The target is the repressor LexA from Bacillales: MFAKRLKLLRKQRNMSMKEVADHVGVAKSTYAGYESGYRQPTLETIQSIAKKLSTTSDYLLGLTEEYDPTQQNTNAREFLNYTQLHWDGVPLEEEDLQLIRQLLERVVRDRSHSQ

The starting design is a 67-residue minibinder: SPIDRAIARNERRLTRVLSRLLDAIDRLSRAGIPYGNASPRDSAEIQSLIDQIAELAVSLRTLRRAQ

Co-folded model of the target and the binder:
Amino acid sequence: MFAKRLKLLRKQRNMSMKEVADHVGVAKSTYAGYESGYRQPTLETIQSIAKKLSTTSDYLLGLTEEYDPTQQNTNAREFLNYTQLHWDGVPLEEEDLQLIRQLLERVVRDRSHSQ
Amino acid sequence: SPIDRAIARNERRLTRVLSRLLDAIDRLSRAGIPYGNASPRDSAEIQSLIDQIAELAVSLRTLRRAQ
């Protein structure tokens, strides 16, 4: 799970193994061991890798399935989750949240087609 | 009608503010900054956009119920 997600995200970000290894302060061969499953990184190394790949430790470790690997869909999913977490205490009804979600999905879709 | 025009204006404004929010989130993503680690300046911008979205959503609900 971890090694497969790690390799997938690195390739989707168009990064070399050297680029990620340099960021986290390990040799390229050590990083290659993470992607093959021969080596397990420490939690601190996982957090550093997650920062470099613009993802979360939870996604890399398989604790969530909500990450969309496309950049536009990922941003929309993160926004919708953020909206749910940060709308507490704001006087919004379910009707309001559905409108926001529908308009956001349209904006995300329009941006994807423009690229 | 005046109500229909107000709805259309507020929908356009809401769409623009949503687009600005996505732009701010995309800047954090490209910089490799987790959303929860945004700078005070970026956090304030995002919170201001969220407040505007909430205000516009409430205004639209009010206008639509007045029909």
């Amino acid at each position: 799970m971890f090694a497969k997600r790690l390799k997938l995200l690195r390739k989707q970000r168009n990064m070399s193994m050297k680029e990620v290894a340099d960021h986290v302060g390990v040799a390229k061969s050590t990083y290659a061991g993470y992607e093959s499953g021969y080596r397990q990184p420490t939690l601190e190394t996982i957090q550093s890798i997650a920062k470099k790949l613009s993802t979360t430790s939870d996604y890399l470790l398989g604790l969530t399935e909500e990450y969309d690997p496309t950049q536009q869909n990922t941003n929309a999913r993160e926004f919708l989750n953020y909206t749910q977490l940060h709308w507490d205490g704001v006087p919004l009804e379910e009707e309001d949240l559905q409108l926001i979600r529908q308009l956001l999905e349209r904006v995300v879709r329009d941006r994807s087609h423009s690229q | 009608s005046p109500i229909d025009r107000a709805i259309a204006r507020n929908e356009r404004r809401l769409t623009r503010v949503l687009s600005r929010l996505l732009d701010a989130i995309d800047r954090l993503s490209r910089a490799g900054i987790p959303y929860g680690n945004a700078s005070p300046r970026d956090s304030a911008e995002i919170q201001s956009l969220i407040d505007q979205i909430a205000e516009l959503a409430v205004s639209l609900r009010t206008l639509r119920r007045a029909q």

Two binder helices cover a hydrophobic site formed by target Phe79, Trp87, Leu92, Leu99, Ile100, Leu103, Leu104 and Val107. At its edges, binder helix 1 pairs with target Arg111, and helix 2 with target Glu93, Glu95 and Asp96. All structures and effects here come from a computational assessment of the predicted interface, and none is measured.

The first candidate, L22W+D23W+D26L, is predicted to bind worse than the start. In helix 1, Leu22 rested against target Leu104, Val107 and Arg111, while both aspartates formed salt bridges with that arginine. No reliable pose emerges, but lost charge pairing and added bulk are plausible causes.

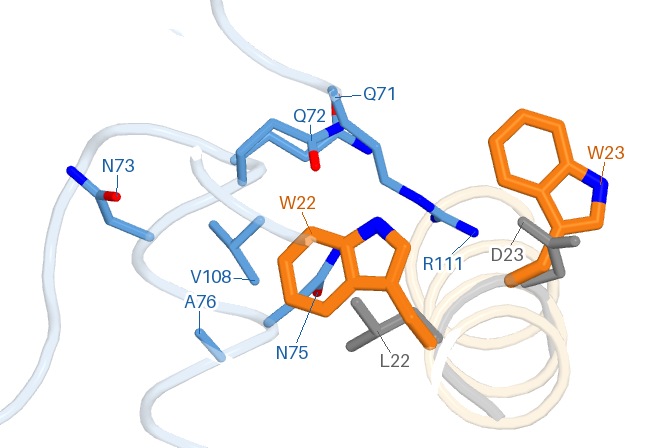
L22W and D23W overlaid on the earlier pose near target Asn75 and Arg111, with old side chains gray, new ones orange and target residues blue. Throughout, dashed lines are the polar contacts of just the one model drawn; the text follows the consensus of the predictions, so the two can differ.

With S19W+L21Y+R64Y, the modelled interface deteriorates. Binder Ser19 hydrogen-bonded to target Arg111, Leu21 met target Phe79, and Arg64 grazed target Leu99. Larger rings may crowd these spots, although the candidate's placement is uncertain.

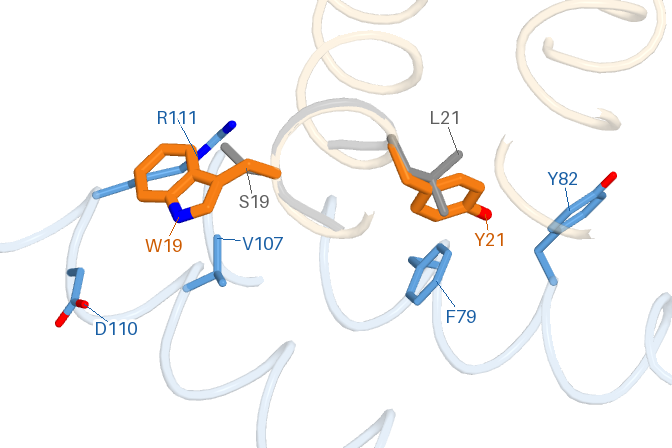
S19W and L21Y overlaid on the earlier pose near target Phe79 and Arg111.

S29A+I50A leaves predicted binding about the same. Binder position 29 loses a marginal contact, and position 50 trades target Trp87 for Leu85. The binder shifts and gains further packing against target Thr83 and Leu85, which may compensate.

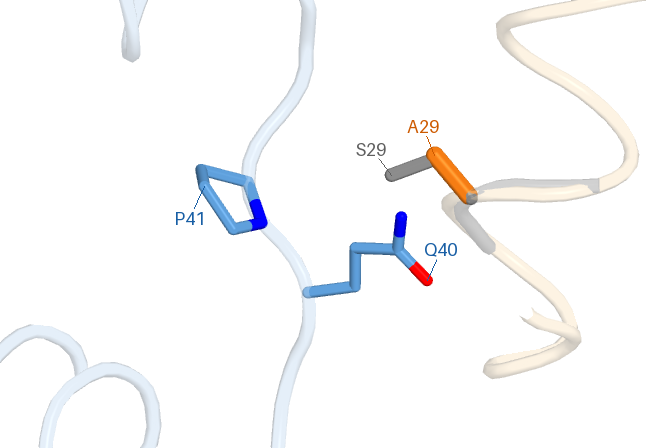
S29A near target Gln40 and Pro41.

L18K is predicted to bind far worse. Leu18, in helix 1, nestled among target Phe79, Leu103 and Leu104. The candidate has no dependable pose, probably because burying a charge among these nonpolar groups is costly.

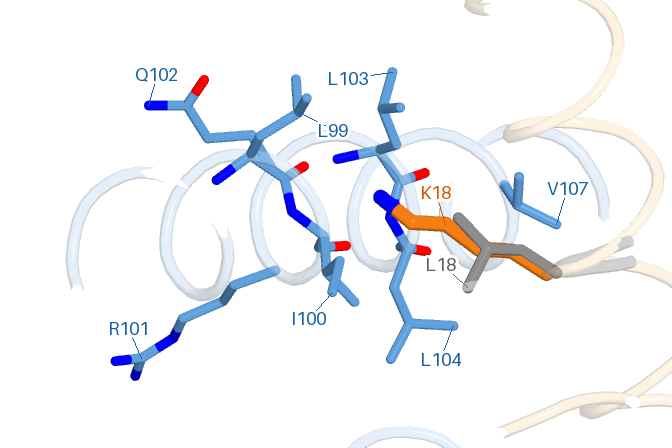
L18K overlaid on the earlier pose near target Leu103 and Leu104.

The modelled interface deteriorates under A54V+R64P. In helix 2, Ala54 lay against target Trp87 and Leu92, while Arg64 was peripheral. The new arrangement is unresolved; proline may disrupt the helix, but neither mutation is tested alone.

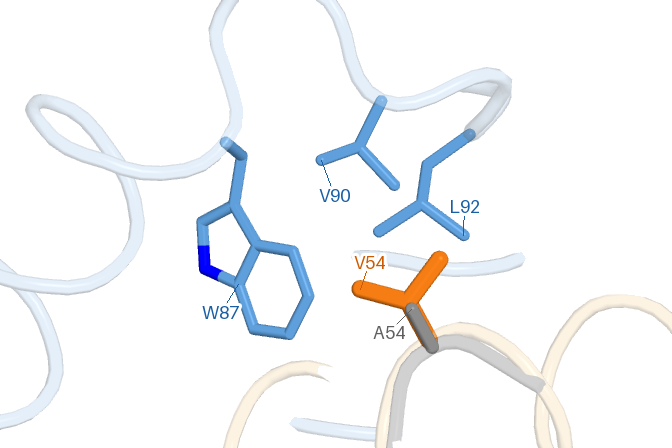
A54V overlaid on the earlier pose near target Trp87 and Leu92.

For L18M+D26T+G32W, the prediction is worse binding. The mutations alter binder Leu18, remove Asp26's salt bridge to target Arg111, and replace a flexible loop glycine that had no lasting contact. Without a trustworthy pose, the cause stays open.

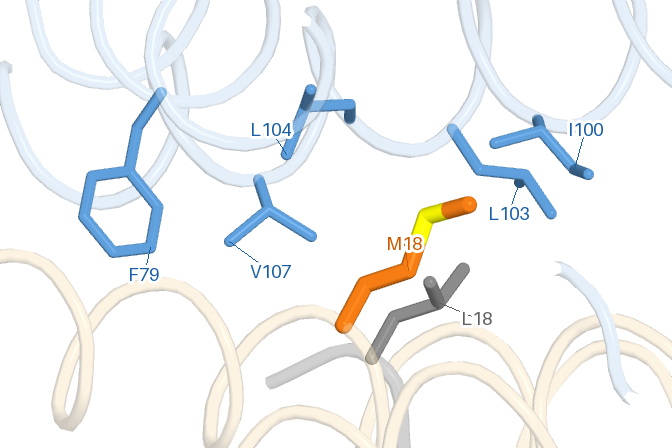
L18M near target Phe79, Leu103 and Leu104.

R30T+P34Y+A57M is also predicted to bind worse. Of these binder residues, only Ala57 steadily touched the target, at Ile100. Methionine may be too long for that space, though the candidate cannot be placed with confidence.

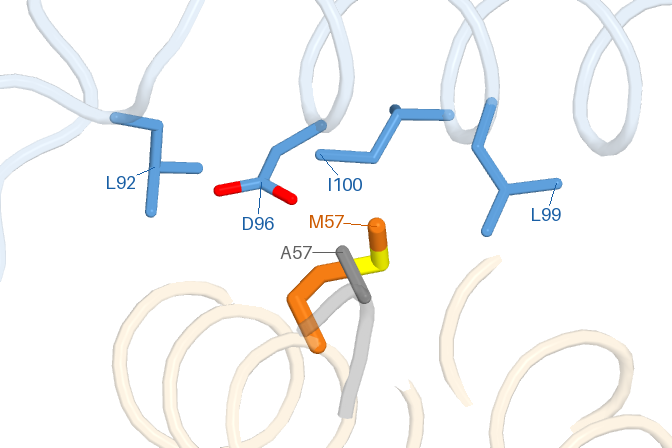
A57M near target Leu99 and Ile100.

T15E+Y35F+A54V makes little difference to predicted binding. In a shifted pose, binder Glu15 forms a salt bridge with target Arg106, the ring at 35 moves from target Tyr82 to Phe79, and Val54 adds target Val90 and Pro91. Valine's tolerance here casts more suspicion on the earlier R64P.

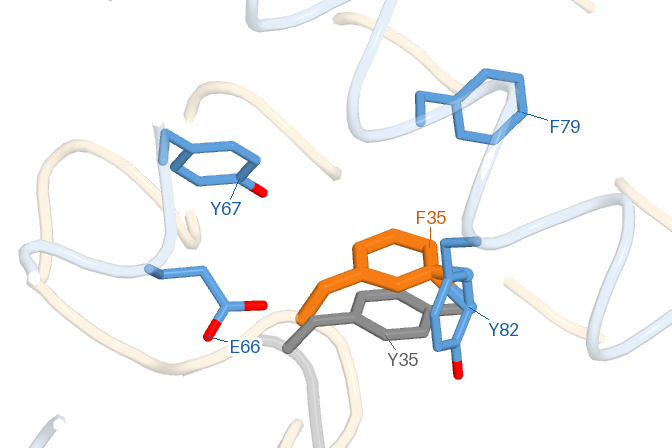
Y35F near target Phe79 and Tyr82.

L18M+G32Q+L60A is predicted to bind about as well as the start, which remains the incumbent. As the pose shifts, binder Met18 lies against target Ile100, Leu103, Leu104 and Val107, suggesting that another nonpolar side chain can serve there. Binder Ala60 only brushes target Leu99, and Gln32 has no steady partner.

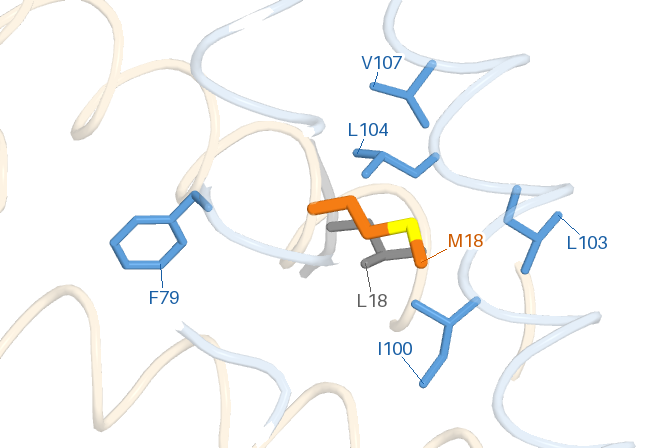
L18M near target Ile100, Leu103 and Val107.

With L60I, the modelled interface improves, and this candidate becomes the incumbent. Both side chains at this helix 2 position press against target Leu99, so the contacts do not explain the gain. Isoleucine's different branching may simply fit better.

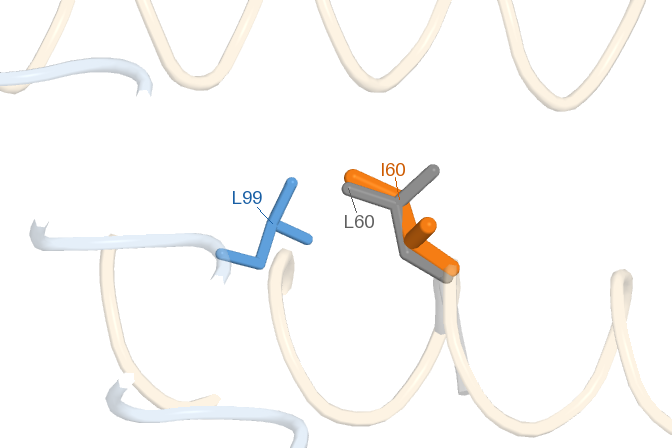
L60I beside target Leu99.

Adding P34L+A38M leaves predicted binding level with the incumbent. In the binder's loop, Leu34 reaches target Ser54 as the pose shifts, while Met38 finds no partner. Extra peripheral contact seems to offer little, and neither mutation is kept.

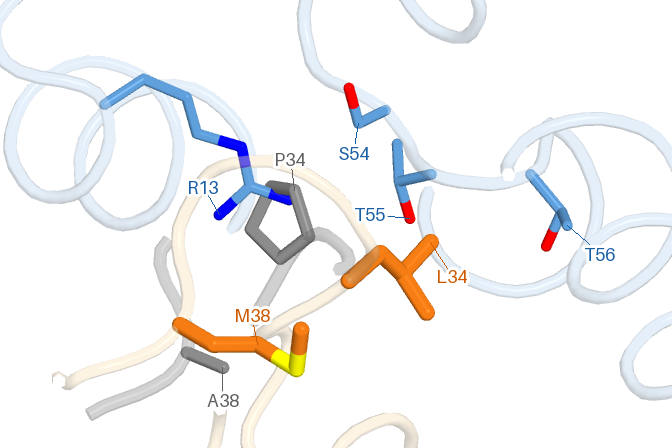
P34L and A38M near target Ser54 and Thr55.

S43A has no appreciable effect on predicted binding and is dropped. Although the pose moves, neither serine nor alanine at this helix 2 position engages the target.

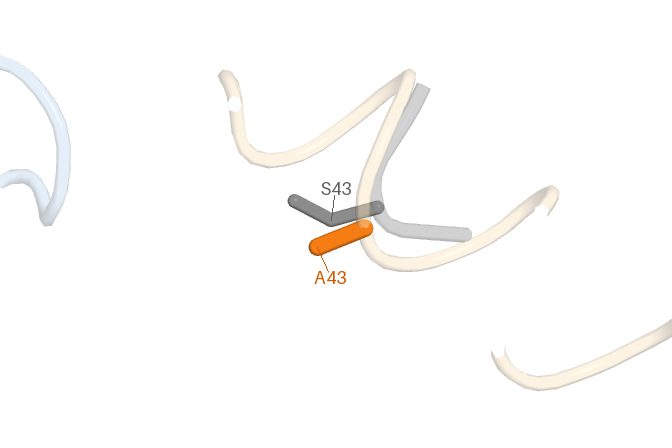
S43A, with no target residue close enough to draw.

I25F+I50A is predicted to bind far better and becomes the incumbent. Binder Ile25 touched target Ala76 and Phe79; Phe25 keeps both and adds Asn75. Ile50 had no stable contact in the previous incumbent, whereas Ala50 meets target Phe79. The binder resettles, bringing Arg30, Ile46 and Glu55 against target Tyr67, Phe79 and Trp87, respectively. A larger ring on one helix and a smaller side chain on the other may together cradle target Phe79. I50A appeared earlier in a neutral candidate, but its different background prevents crediting either mutation alone.

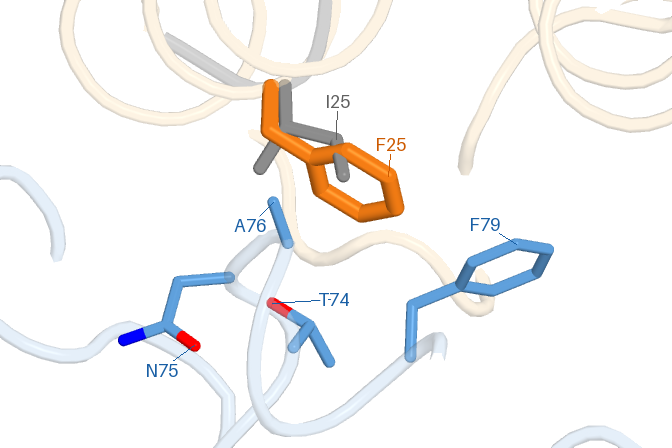
I25F near target Asn75, Ala76 and Phe79.

G32S+I33M+R65T causes the modelled interface to deteriorate, so the incumbent stays. Binder Arg65 formed salt bridges with target Glu93 and Glu95, which threonine cannot replace. Neither new loop residue holds a contact, and the shifted binder loses the packing of Arg30 on target Tyr67 and of Tyr35 on target Phe79. Both kinds of loss may contribute.

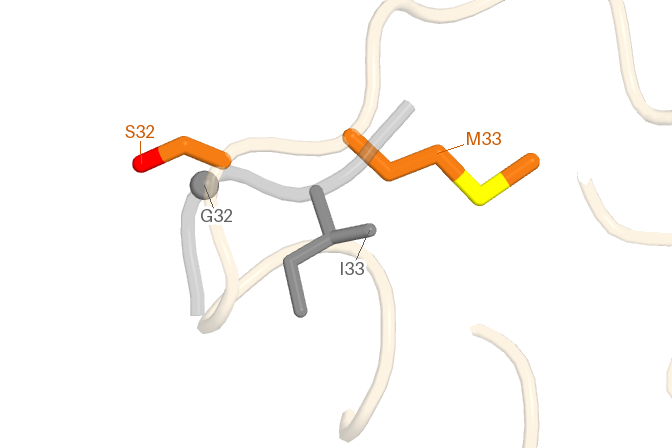
G32S and I33M, with no target residue close enough to draw.

Predicted binding holds steady with S29D. Binder Ser29 only skimmed target Tyr67, while aspartate rests against it and hydrogen-bonds to target Asn75. The cost of stripping water from a carboxylate may cancel that gain, and the mutation is not retained.

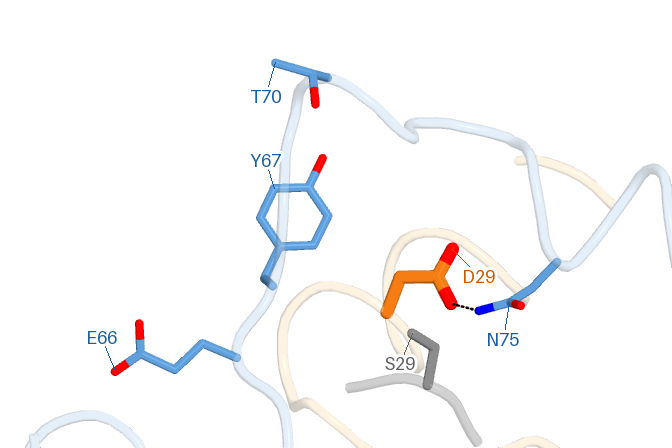
S29D near target Tyr67 and Asn75.

The modelled interface improves with T15I+A31K+I46Q, and all three mutations are carried forward. Binder Thr15 touched target Val107, and the more hydrophobic isoleucine also covers Leu103. Binder Lys31 lightly approaches target Thr55 and Tyr59, while Gln46 preserves the contact with target Phe79. Binder Tyr35 now lies against target Asn75 and Glu78 and hydrogen-bonds to the Phe79 backbone. These contributions cannot be separated.

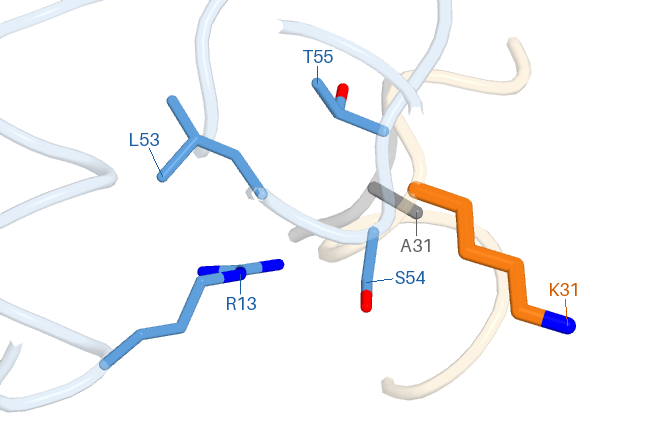
A31K near target Ser54 and Thr55.

L18K+F25H is predicted to bind far worse than the incumbent. Binder Leu18 covered target Leu103 and Leu104, and Phe25 lay among target Gln72, Asn75, Ala76 and Phe79. No credible pose remains. Lysine alone was very damaging earlier and could account for this, leaving histidine's effect unknown.

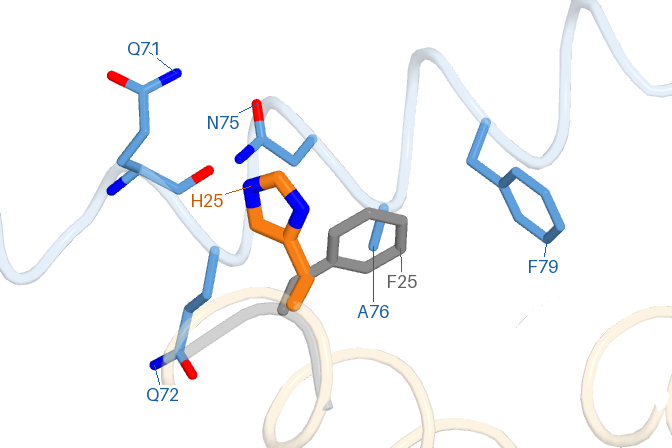
F25H overlaid on the earlier pose near target Ala76 and Phe79.

The best design carries T15I+I25F+A31K+I46Q+I50A+L60I and has a confidently modelled interface. It is predicted to bind far better than the start, and its sequence is: SPIDRAIARNERRLIRVLSRLLDAFDRLSRKGIPYGNASPRDSAEQQSLADQIAELAVSIRTLRRAQ

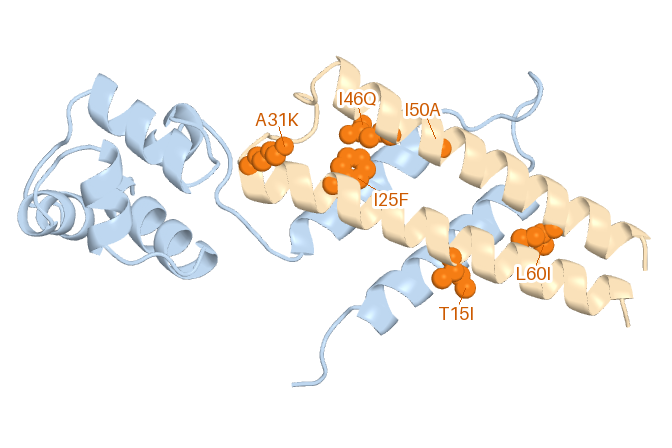
The final complex, with the target pale blue, the binder pale orange and side chains that differ from the start as orange spheres.

Against this target, the predictions favor a nonpolar face on helix 1, where Leu14, Ile15, Leu18 and Leu22 cover target Leu103, Leu104 and Val107. Around target Phe79, they favor aromatic binder Phe25 paired with small Ala50, supported by Leu21, Tyr35 and Gln46. Along helix 2, Ile53 and Ala57 meet target Ile100, Ala54 and Val58 meet target Leu92, and isoleucine is preferred at 60, opposite target Leu99. Complementary charges frame this core: binder Asp23 faces target Arg111, while binder Arg61 and Arg65 face the target's Glu93, Glu95 and Asp96 patch.

The clearest thing to avoid is lysine at binder position 18. With less certainty, because the mutations came in groups, the predictions also disfavor removing the flanking salt bridges, adding bulk at binder positions 19, 21, 22 or 57, and putting proline in helix 2.